Target, the bacterial divalent-cation tolerance protein CutA: MTRVPEPAAPTATEDHVVVVLCTAPSREVAAALAEGAVRARLAACVNLVEGVRSFYMWDGALCDELEVQLVLKTTRAHAPALSAHLAHAHPYDVPEVLVLDTDPVSSSAAYQRFVRDGVG

Starting binder, a nanobody (VHH): QVQLVESGGGSVQAGGSLRLSCAASGYTDDIQLMAWFRQAPGKGDERVAVILLKADLTNYADSVKGRFTISQDNAKNTVYLQMNSLKPEDTALYYCASQAKSSSPRGKWNWGQGTQVTVSS

In silico complex, binder last:
């Protein structure tokens, strides 16, 4: 009981891949957010899905708007910083920023490594 | 109320450069998004460049990527559009727009009056 422990490797939960959902009002805004997140190494990959039609209630009225869906891939360790980055940069007062878990057993091991290597 | 004033337009030969300015005044504290648009004769409006001011994030229409650069001077409440390698098809009325951070998904756009850019062969 006399050895100094080596620094711990990141735990599986810290390296765990998560998906973050975020919507934007236009293709150009979505692309600006996506590029910013990847260049900052907060997300390894961002998909932009156009043609999204959003229905929601706001200030007592039904809204029906076209948006662009961002699907961002990062790790659990980086998700808080990514979420803060998106909220800071986003033109909406209350943007959609939701973090979803992934299944590490059934998901591609090679892709999970790509995500871990692309952030930090 | 926000007012936007564009300047820097004019005539230039193909291959030339121009720099447009858009100065914002009034209630500018809430501006989060600024953009340059253009309208050529017989065409609809085209969003040319956007800037997310807080994070200084930018994006461009494919037609101008690599030739145009949007930037900001936050101290002056001004955004710029540097236009290089101009082509006759860049001829248009260029105008800026701003959108404040909103408690709704749709903020109100404030529009400038525009500045003419003419590119001759």

The site on CutA comprised a helical surface running from Arg27 to Gly36, a second helix and loop spanning His85 to Asp93, and strands bearing Tyr56, Trp58, Glu65 and Glu67. The binder's CDR2 lay across the helices, while its CDR3 reached the loop and strands. Residues are numbered sequentially along each chain, without an antibody numbering scheme. All structures and binding effects described here were computed, and none was measured.

Each trial applied edits to the parent sequence, meaning the best binder design so far, and was judged against it.

Trial 1 combined Ala55→Gly, Leu57→Phe, Ser104→Gly and Arg106→Ser: a much worse binder, by prediction. The variant could not be placed reliably on the target. In the parent, Leu57 rested on the target's Ala32, Leu33 and Gly36, a shallow nonpolar patch that may not suit a rigid aromatic ring. The other edits shortened side chains that had met the target's Ala89, Trp58 and Glu65, respectively, so no single cause could be assigned.

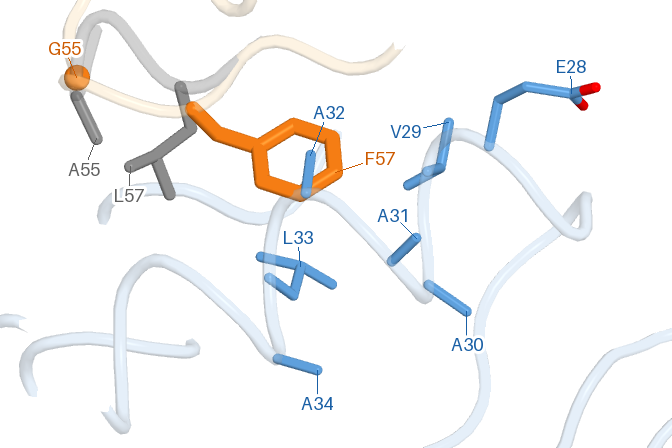
Leu57→Phe and Ala55→Gly laid onto the parent's pose near target Ala32 and Leu33, with old side chains gray, new ones orange and target residues blue. Throughout, dashed lines are the polar contacts of just the one model drawn; the text follows the consensus of the predictions, so the two can differ.

Trial 2 introduced Leu57→Phe, Thr58→Gln, Ser104→Gly and Arg106→Trp. Predicted affinity fell sharply relative to the parent, and no dependable complex emerged. Tryptophan could not reproduce the salt bridge from Arg106 to the target's Glu65, whereas Thr58 had only grazed the target. Phe57 and Gly104 were common to both trials so far, which cast suspicion on them without separating their effects.

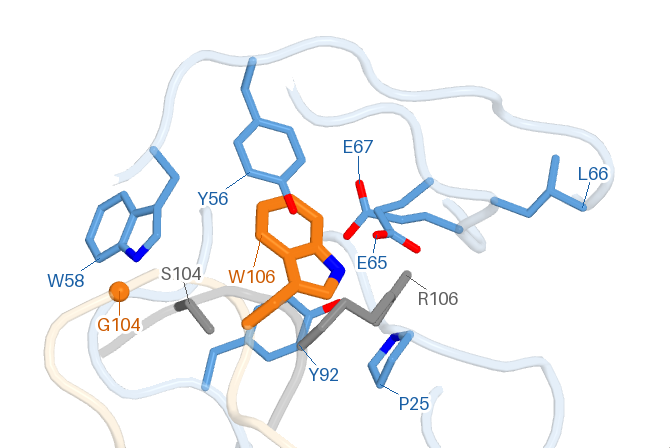
Arg106→Trp and Ser104→Gly beside target Tyr56, Trp58, Glu65 and Tyr92.

In trial 3, Lys54→Arg, Asn59→Arg, Ser102→Arg and Ser103→Val probably left the binder holding the target less tightly, according to the model. Arg54 kept the contacts with the target's His88, and Arg59 added a salt bridge to the target's Glu35. In CDR3, however, position 102 lost its backbone hydrogen bond to the target's Asp93, position 103 lost its bond to the target's Trp58, and Lys101 came away from the target's Tyr92. A loosened CDR3 may have outweighed the new charge pair.

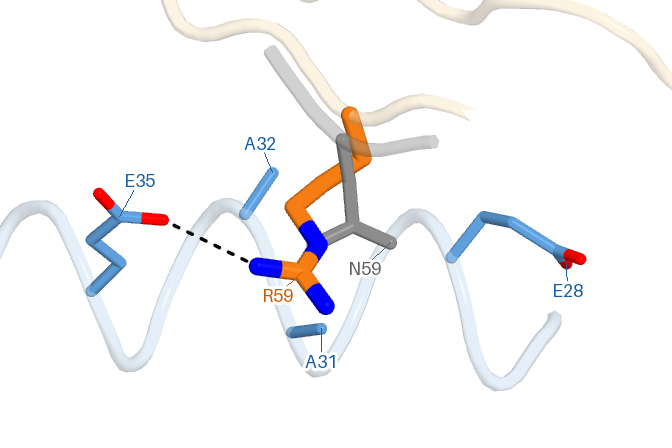
Asn59→Arg with target Glu28, Ala31, Ala32 and Glu35.

For trial 4, comprising Leu52→Ser, Leu57→Pro, Lys101→Arg and Ser102→Gly, the model indicated severely impaired binding, with no trustworthy binding mode. The two leucines had together covered the target's Val29, Ala32, Leu33 and Gly36. Serine offers little nonpolar surface and proline constrains the backbone, so this cover was plausibly lost. The CDR3 edits may also have disturbed contacts with the target's Tyr92 and Asp93.

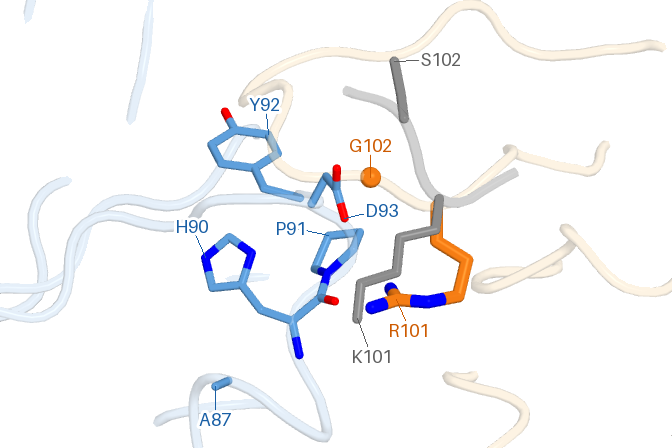
Lys101→Arg and Ser102→Gly laid onto the parent's pose near target Pro91, Tyr92 and Asp93.

The Ser103→Ala, Ser104→Thr variant of trial 5 was predicted to bind more avidly than the parent, and both edits were carried forward. Ala103 lacked the backbone hydrogen bond that Ser103 had made to the target's Trp58 and contacted the target only lightly, so that bond appeared dispensable. Thr104 lay against the same tryptophan as Ser104 had. Its extra methyl group might have suited the indole ring or steadied the loop, but the contacts did not clearly explain the gain.

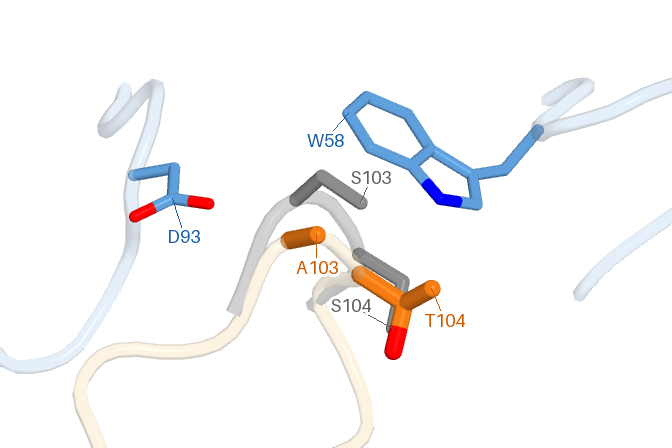
Ser103→Ala and Ser104→Thr near target Trp58 and Asp93.

Trial 6 made the single edit Pro105→Leu: a worse binder in the prediction. Proline had lain against the target's Tyr56. Leucine kept that contact and added both packing and a backbone hydrogen bond with the target's Tyr92. Since these additions did not help, the proline ring may have mattered chiefly for holding CDR3 in shape.

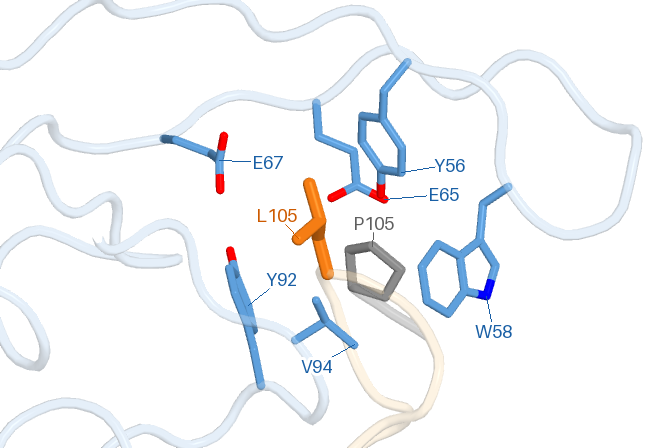
Pro105→Leu among target Tyr56, Trp58, Glu65 and Tyr92.

Following Leu57→Phe and Asn59→Leu in trial 7, computed affinity dropped steeply from that of the parent, and the binder's position became uncertain. Asn59 had sat against the target's Glu28, Ala31 and Ala32, where a similarly sized leucine would offer no polar group to the nearby acid. Phe57 had now accompanied a large loss without Gly104, consistent with a poor fit on the helix, although Leu59 could have contributed.

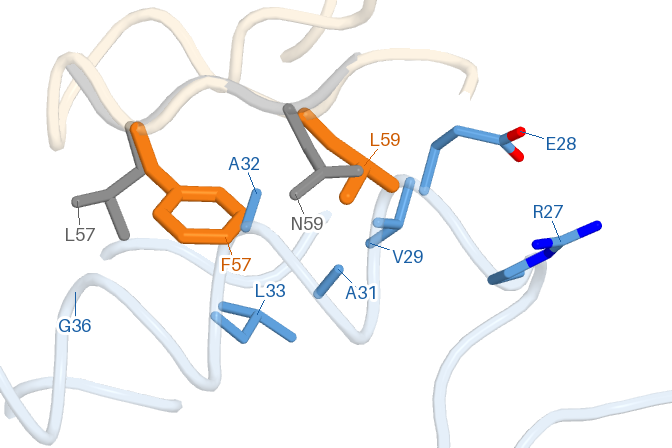
Leu57→Phe and Asn59→Leu laid onto the parent's pose along target Glu28, Ala31, Ala32, Leu33 and Gly36.

In trial 8, Ser102→Ala was expected to leave the binder attached about as tightly as before, and the parent was retained. Both residues formed main-chain hydrogen bonds with the backbone of the target's Pro91 and Asp93, which do not require the serine hydroxyl. The binder's Leu33 gained a contact with the target's Pro91, without evident benefit.

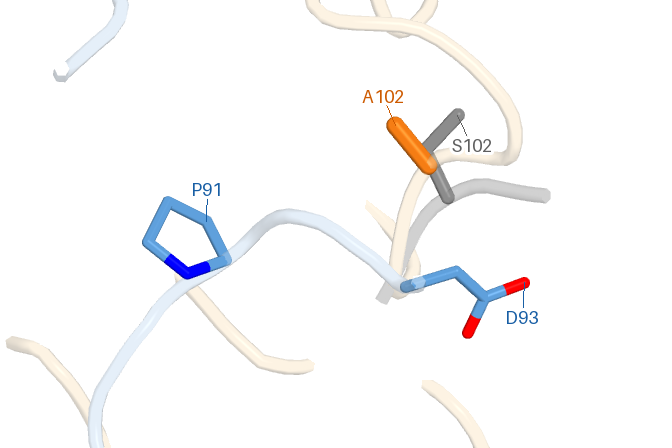
Ser102→Ala next to target Pro91 and Asp93.

Modelling of trial 9, with Leu52→Tyr, Leu57→Gly, Asn59→Asp and Lys101→Asn, gave greatly impaired binding and no credible arrangement of the two proteins. Both leucines facing the helix were replaced, one by a bulky ring and the other by a residue without a side chain. Asp59 would bring negative charge near the target's Glu28, and asparagine is shorter than the lysine that had stretched along the target's Pro91, Tyr92 and Asp93. Any of these could have been harmful.

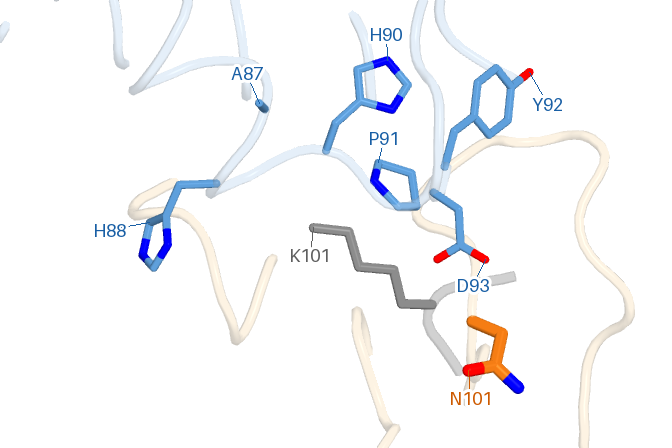
Lys101→Asn laid onto the parent's pose near target His90, Pro91, Tyr92 and Asp93.

The Leu52→Tyr, Pro105→Ser variant of trial 10 was expected to bind far less avidly than the parent, and its placement was unreliable. Tyrosine may have been too large for the space Leu52 filled against the target's Val29, Ala32 and Leu33. Serine also removed the proline whose replacement had been unfavorable in trial 6, so the loss could not be laid on either edit alone.

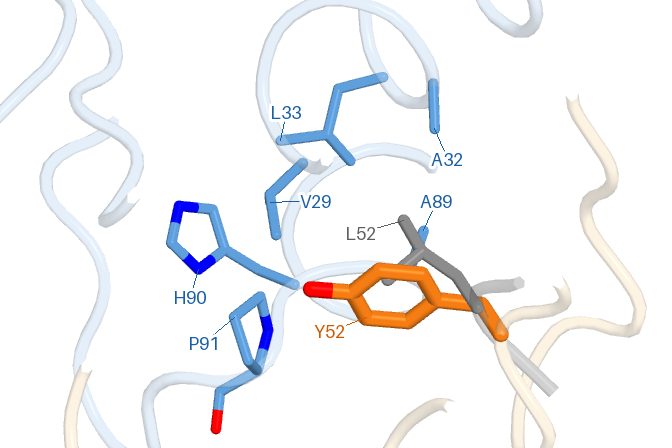
Leu52→Tyr facing target Val29, Ala32, Leu33 and Pro91.

Trial 11 paired Ser102→Ile with Pro105→Val: a weaker predicted binder. Val105 still met the target's Tyr56, but Ile102 kept its backbone bond to the target's Asp93 while losing that to Pro91. The binder's Gln32 also lost hydrogen bonds to the backbone of the target's Ala89 and His90, although the binder's Leu33 gained contact with the target's Pro91. Extra bulk at 102, loss of the proline, or both may have shifted the loops.

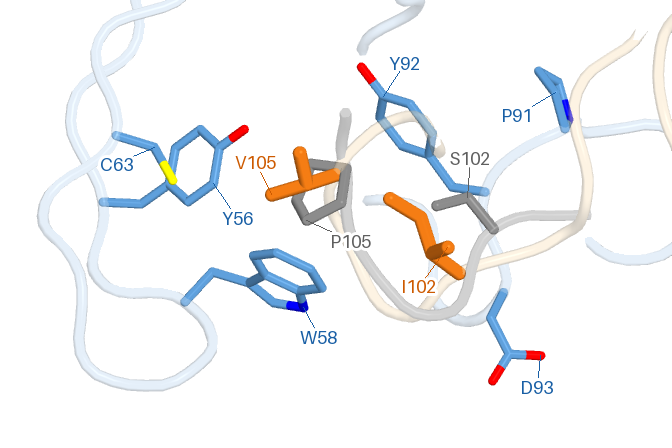
Pro105→Val and Ser102→Ile near target Tyr56, Trp58, Pro91 and Asp93.

With Thr58→Ala and Asn59→Lys in trial 12, predicted affinity decreased greatly against the parent, leaving no well-defined complex. Thr58 had been marginal to the interface, while Asn59 lay directly on the helix. Lysine might have been expected to suit the target's Glu28 and Glu35, yet neither basic residue tried at 59 had appeared in an improved design. A compact side chain may have fitted better there, though an effect of Ala58 was not excluded.

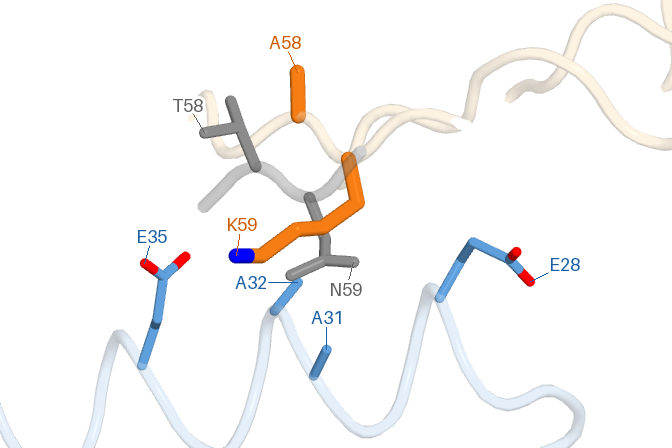
Asn59→Lys and Thr58→Ala beside target Glu28, Ala31, Ala32 and Glu35.

In trial 13, Ser102→Thr probably left modelled binding just as tight, and the edit was not adopted at this stage. The backbone bonds to the target's Pro91 and Asp93 persisted. Together with trial 8, this suggested that the position worked through its main chain and accepted small side chains with or without a hydroxyl.

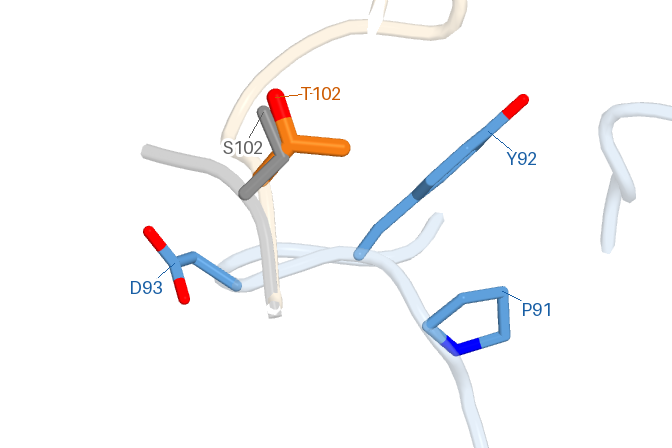
Ser102→Thr alongside target Pro91, Tyr92 and Asp93.

The prediction for trial 14, Val50→Arg with Ala103→Val, was heavily impaired binding, with no convincing docked structure. Val50 had rested against the target's Glu28. Arginine could in principle pair with that acid, but may have been too long for the space, and the binder's Arg47 had supplied such a partner from the start. Val103, also present in trial 3, added branching near the target's Trp58 and Asp93 and might have crowded the loop.

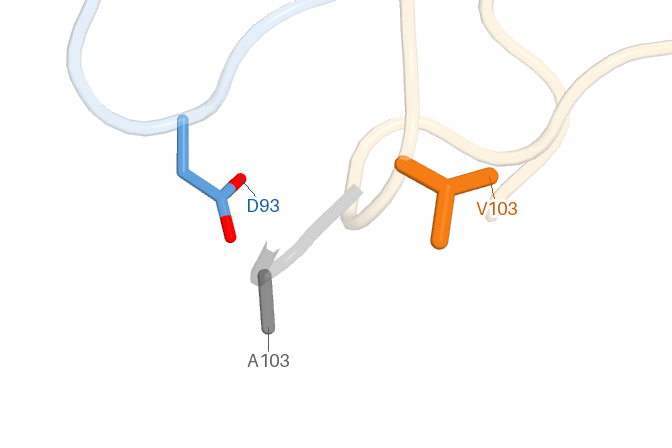
Ala103→Val laid onto the parent's pose near target Asp93.

The Thr58→Tyr variant of trial 15 was predicted to bind more avidly than the parent and replaced it. Like threonine, tyrosine only brushed the target's Ala32 and Glu35. Nearby, the binder's Val50 gained contact with the target's Val29, while Leu52 lost contact with the target's Ala32. The benefit therefore seemed indirect, perhaps a small reseating of CDR2, and the tyrosine's own contacts did not account for it.

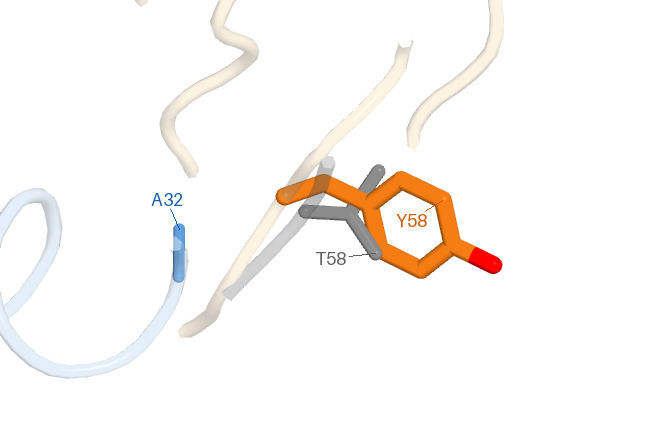
Thr58→Tyr near target Ala32.

Trial 16 combined Leu33→Glu, Leu52→Val, Lys54→Arg and Thr104→Ser: a far poorer binder as modelled, with no reliable orientation. The binder's Leu33 and Leu52 had both packed against the target's Val29 and Pro91. Glutamate would put a charge in this nonpolar cluster, and valine would shorten its reach, making these plausible causes. Arg54 had preserved its contacts in trial 3, while Ser104 reversed an adopted edit beside the target's Tyr56 and Trp58.

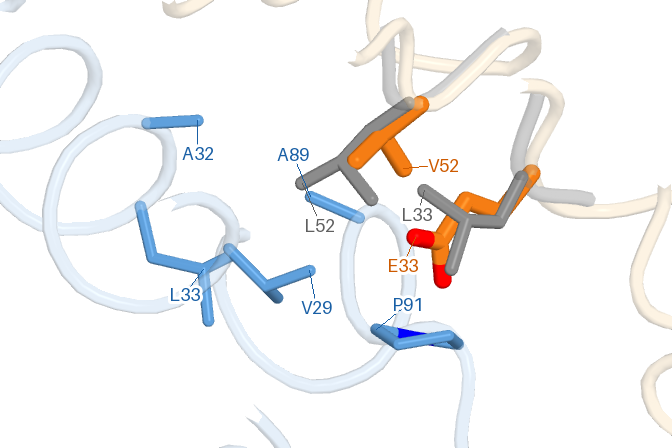
Leu52→Val and Leu33→Glu facing target Val29, Leu33 and Pro91.

After Leu52→Ile, Asn59→Ala, Ser102→Ile and Ala103→Gly in trial 17, computed affinity was much lower than the parent's, and the complex was again poorly defined. Isoleucine matches leucine in size but branches nearer the backbone, which may have spoiled the fit against the target's Val29, Leu33 and Pro91. Ala59 removed an amide from the helix contact, and Ile102 had already accompanied a loss. Gly103 trimmed a residue that, in this parent, packed on the target's Trp58 and made a backbone bond to its Asp93.

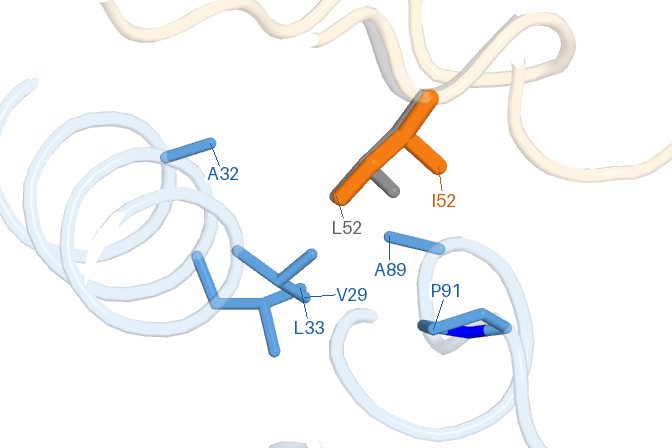
Leu52→Ile opposite target Val29, Ala32, Leu33 and Pro91.

In trial 18, Ala55→Asp, Ala100→Pro, Ser102→Thr and Arg106→Asp were predicted to leave the binder gripping the target more tightly, and all were kept. Whereas Ala55 had simply touched the target's Ala89, Asp55 also packed on the target's His88 and hydrogen-bonded to it and to the Ala89 backbone. Pro100 stayed peripheral but may have stiffened CDR3, and Thr102 preserved the backbone bonds. Asp106 exchanged the salt bridge with the target's Glu65 for a close approach of like charges, so that bridge was apparently not essential. Asp55 offered the clearest explanation, but its effect was not isolated.

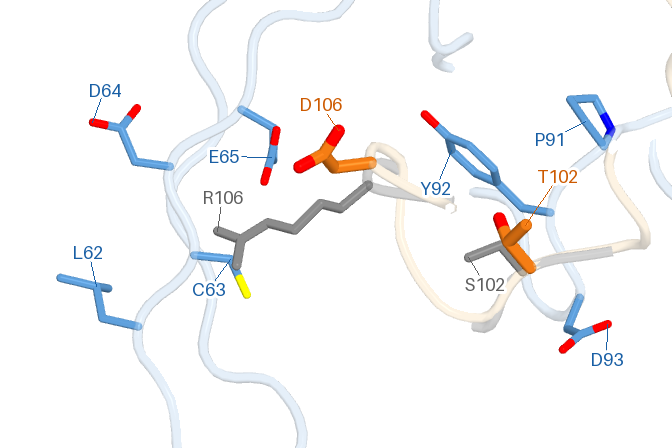
Ser102→Thr and Arg106→Asp near target Glu65, Pro91, Tyr92 and Asp93.

The trial 18 variant was the best design overall, with a confidently modelled interface and far better predicted binding than the start. It carried Ala55→Asp, Thr58→Tyr, Ala100→Pro, Ser102→Thr, Ser103→Ala, Ser104→Thr and Arg106→Asp.

Final binder: QVQLVESGGGSVQAGGSLRLSCAASGYTDDIQLMAWFRQAPGKGDERVAVILLKDDLYNYADSVKGRFTISQDNAKNTVYLQMNSLKPEDTALYYCASQPKTATPDGKWNWGQGTQVTVSS

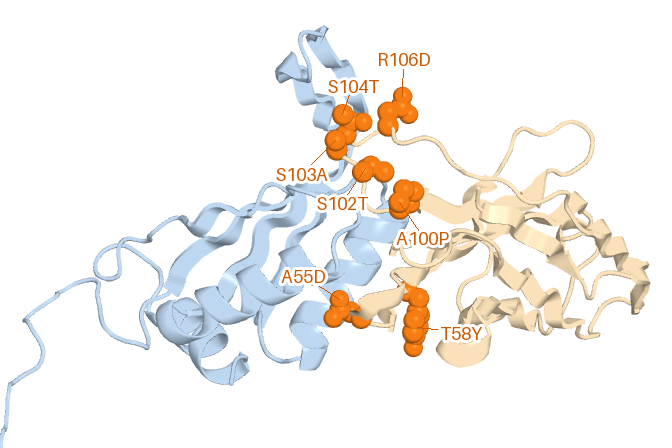
The whole final complex, with the target pale blue, the binder pale orange and side chains that differ from the start as orange spheres.

On the target's nonpolar patch of Val29, Ala32, Leu33, Gly36 and Pro91, the predictions favored aliphatic cover from binder Leu33, Val50, Leu52 and Leu57. Every variant altering one of these fared much worse, although each carried other edits too. Around that patch they favored polar partners: binder Asn59 for target Glu35, Asp55 and Gln32 for target His88 and Ala89, and Arg47 and Asp62 for target Glu28 and Arg27, respectively. Tyrosine was preferred at the peripheral binder position 58.

In CDR3, the predictions favored Lys101 along the target's Pro91 to Asp93, a small residue at 102 to pair with that backbone, Ala103 and Thr104 against the target's Trp58, and Pro105 against its Tyr56. They argued against replacing that proline and, less directly, against reshaping or charging the aliphatic residues, replacing Asn59, placing bulky residues at 102 or 103, and introducing glycines. Added contacts or salt bridges did not by themselves ensure better predicted binding, and the designs that kept the helix packing and the CDR3 backbone pairing fared best.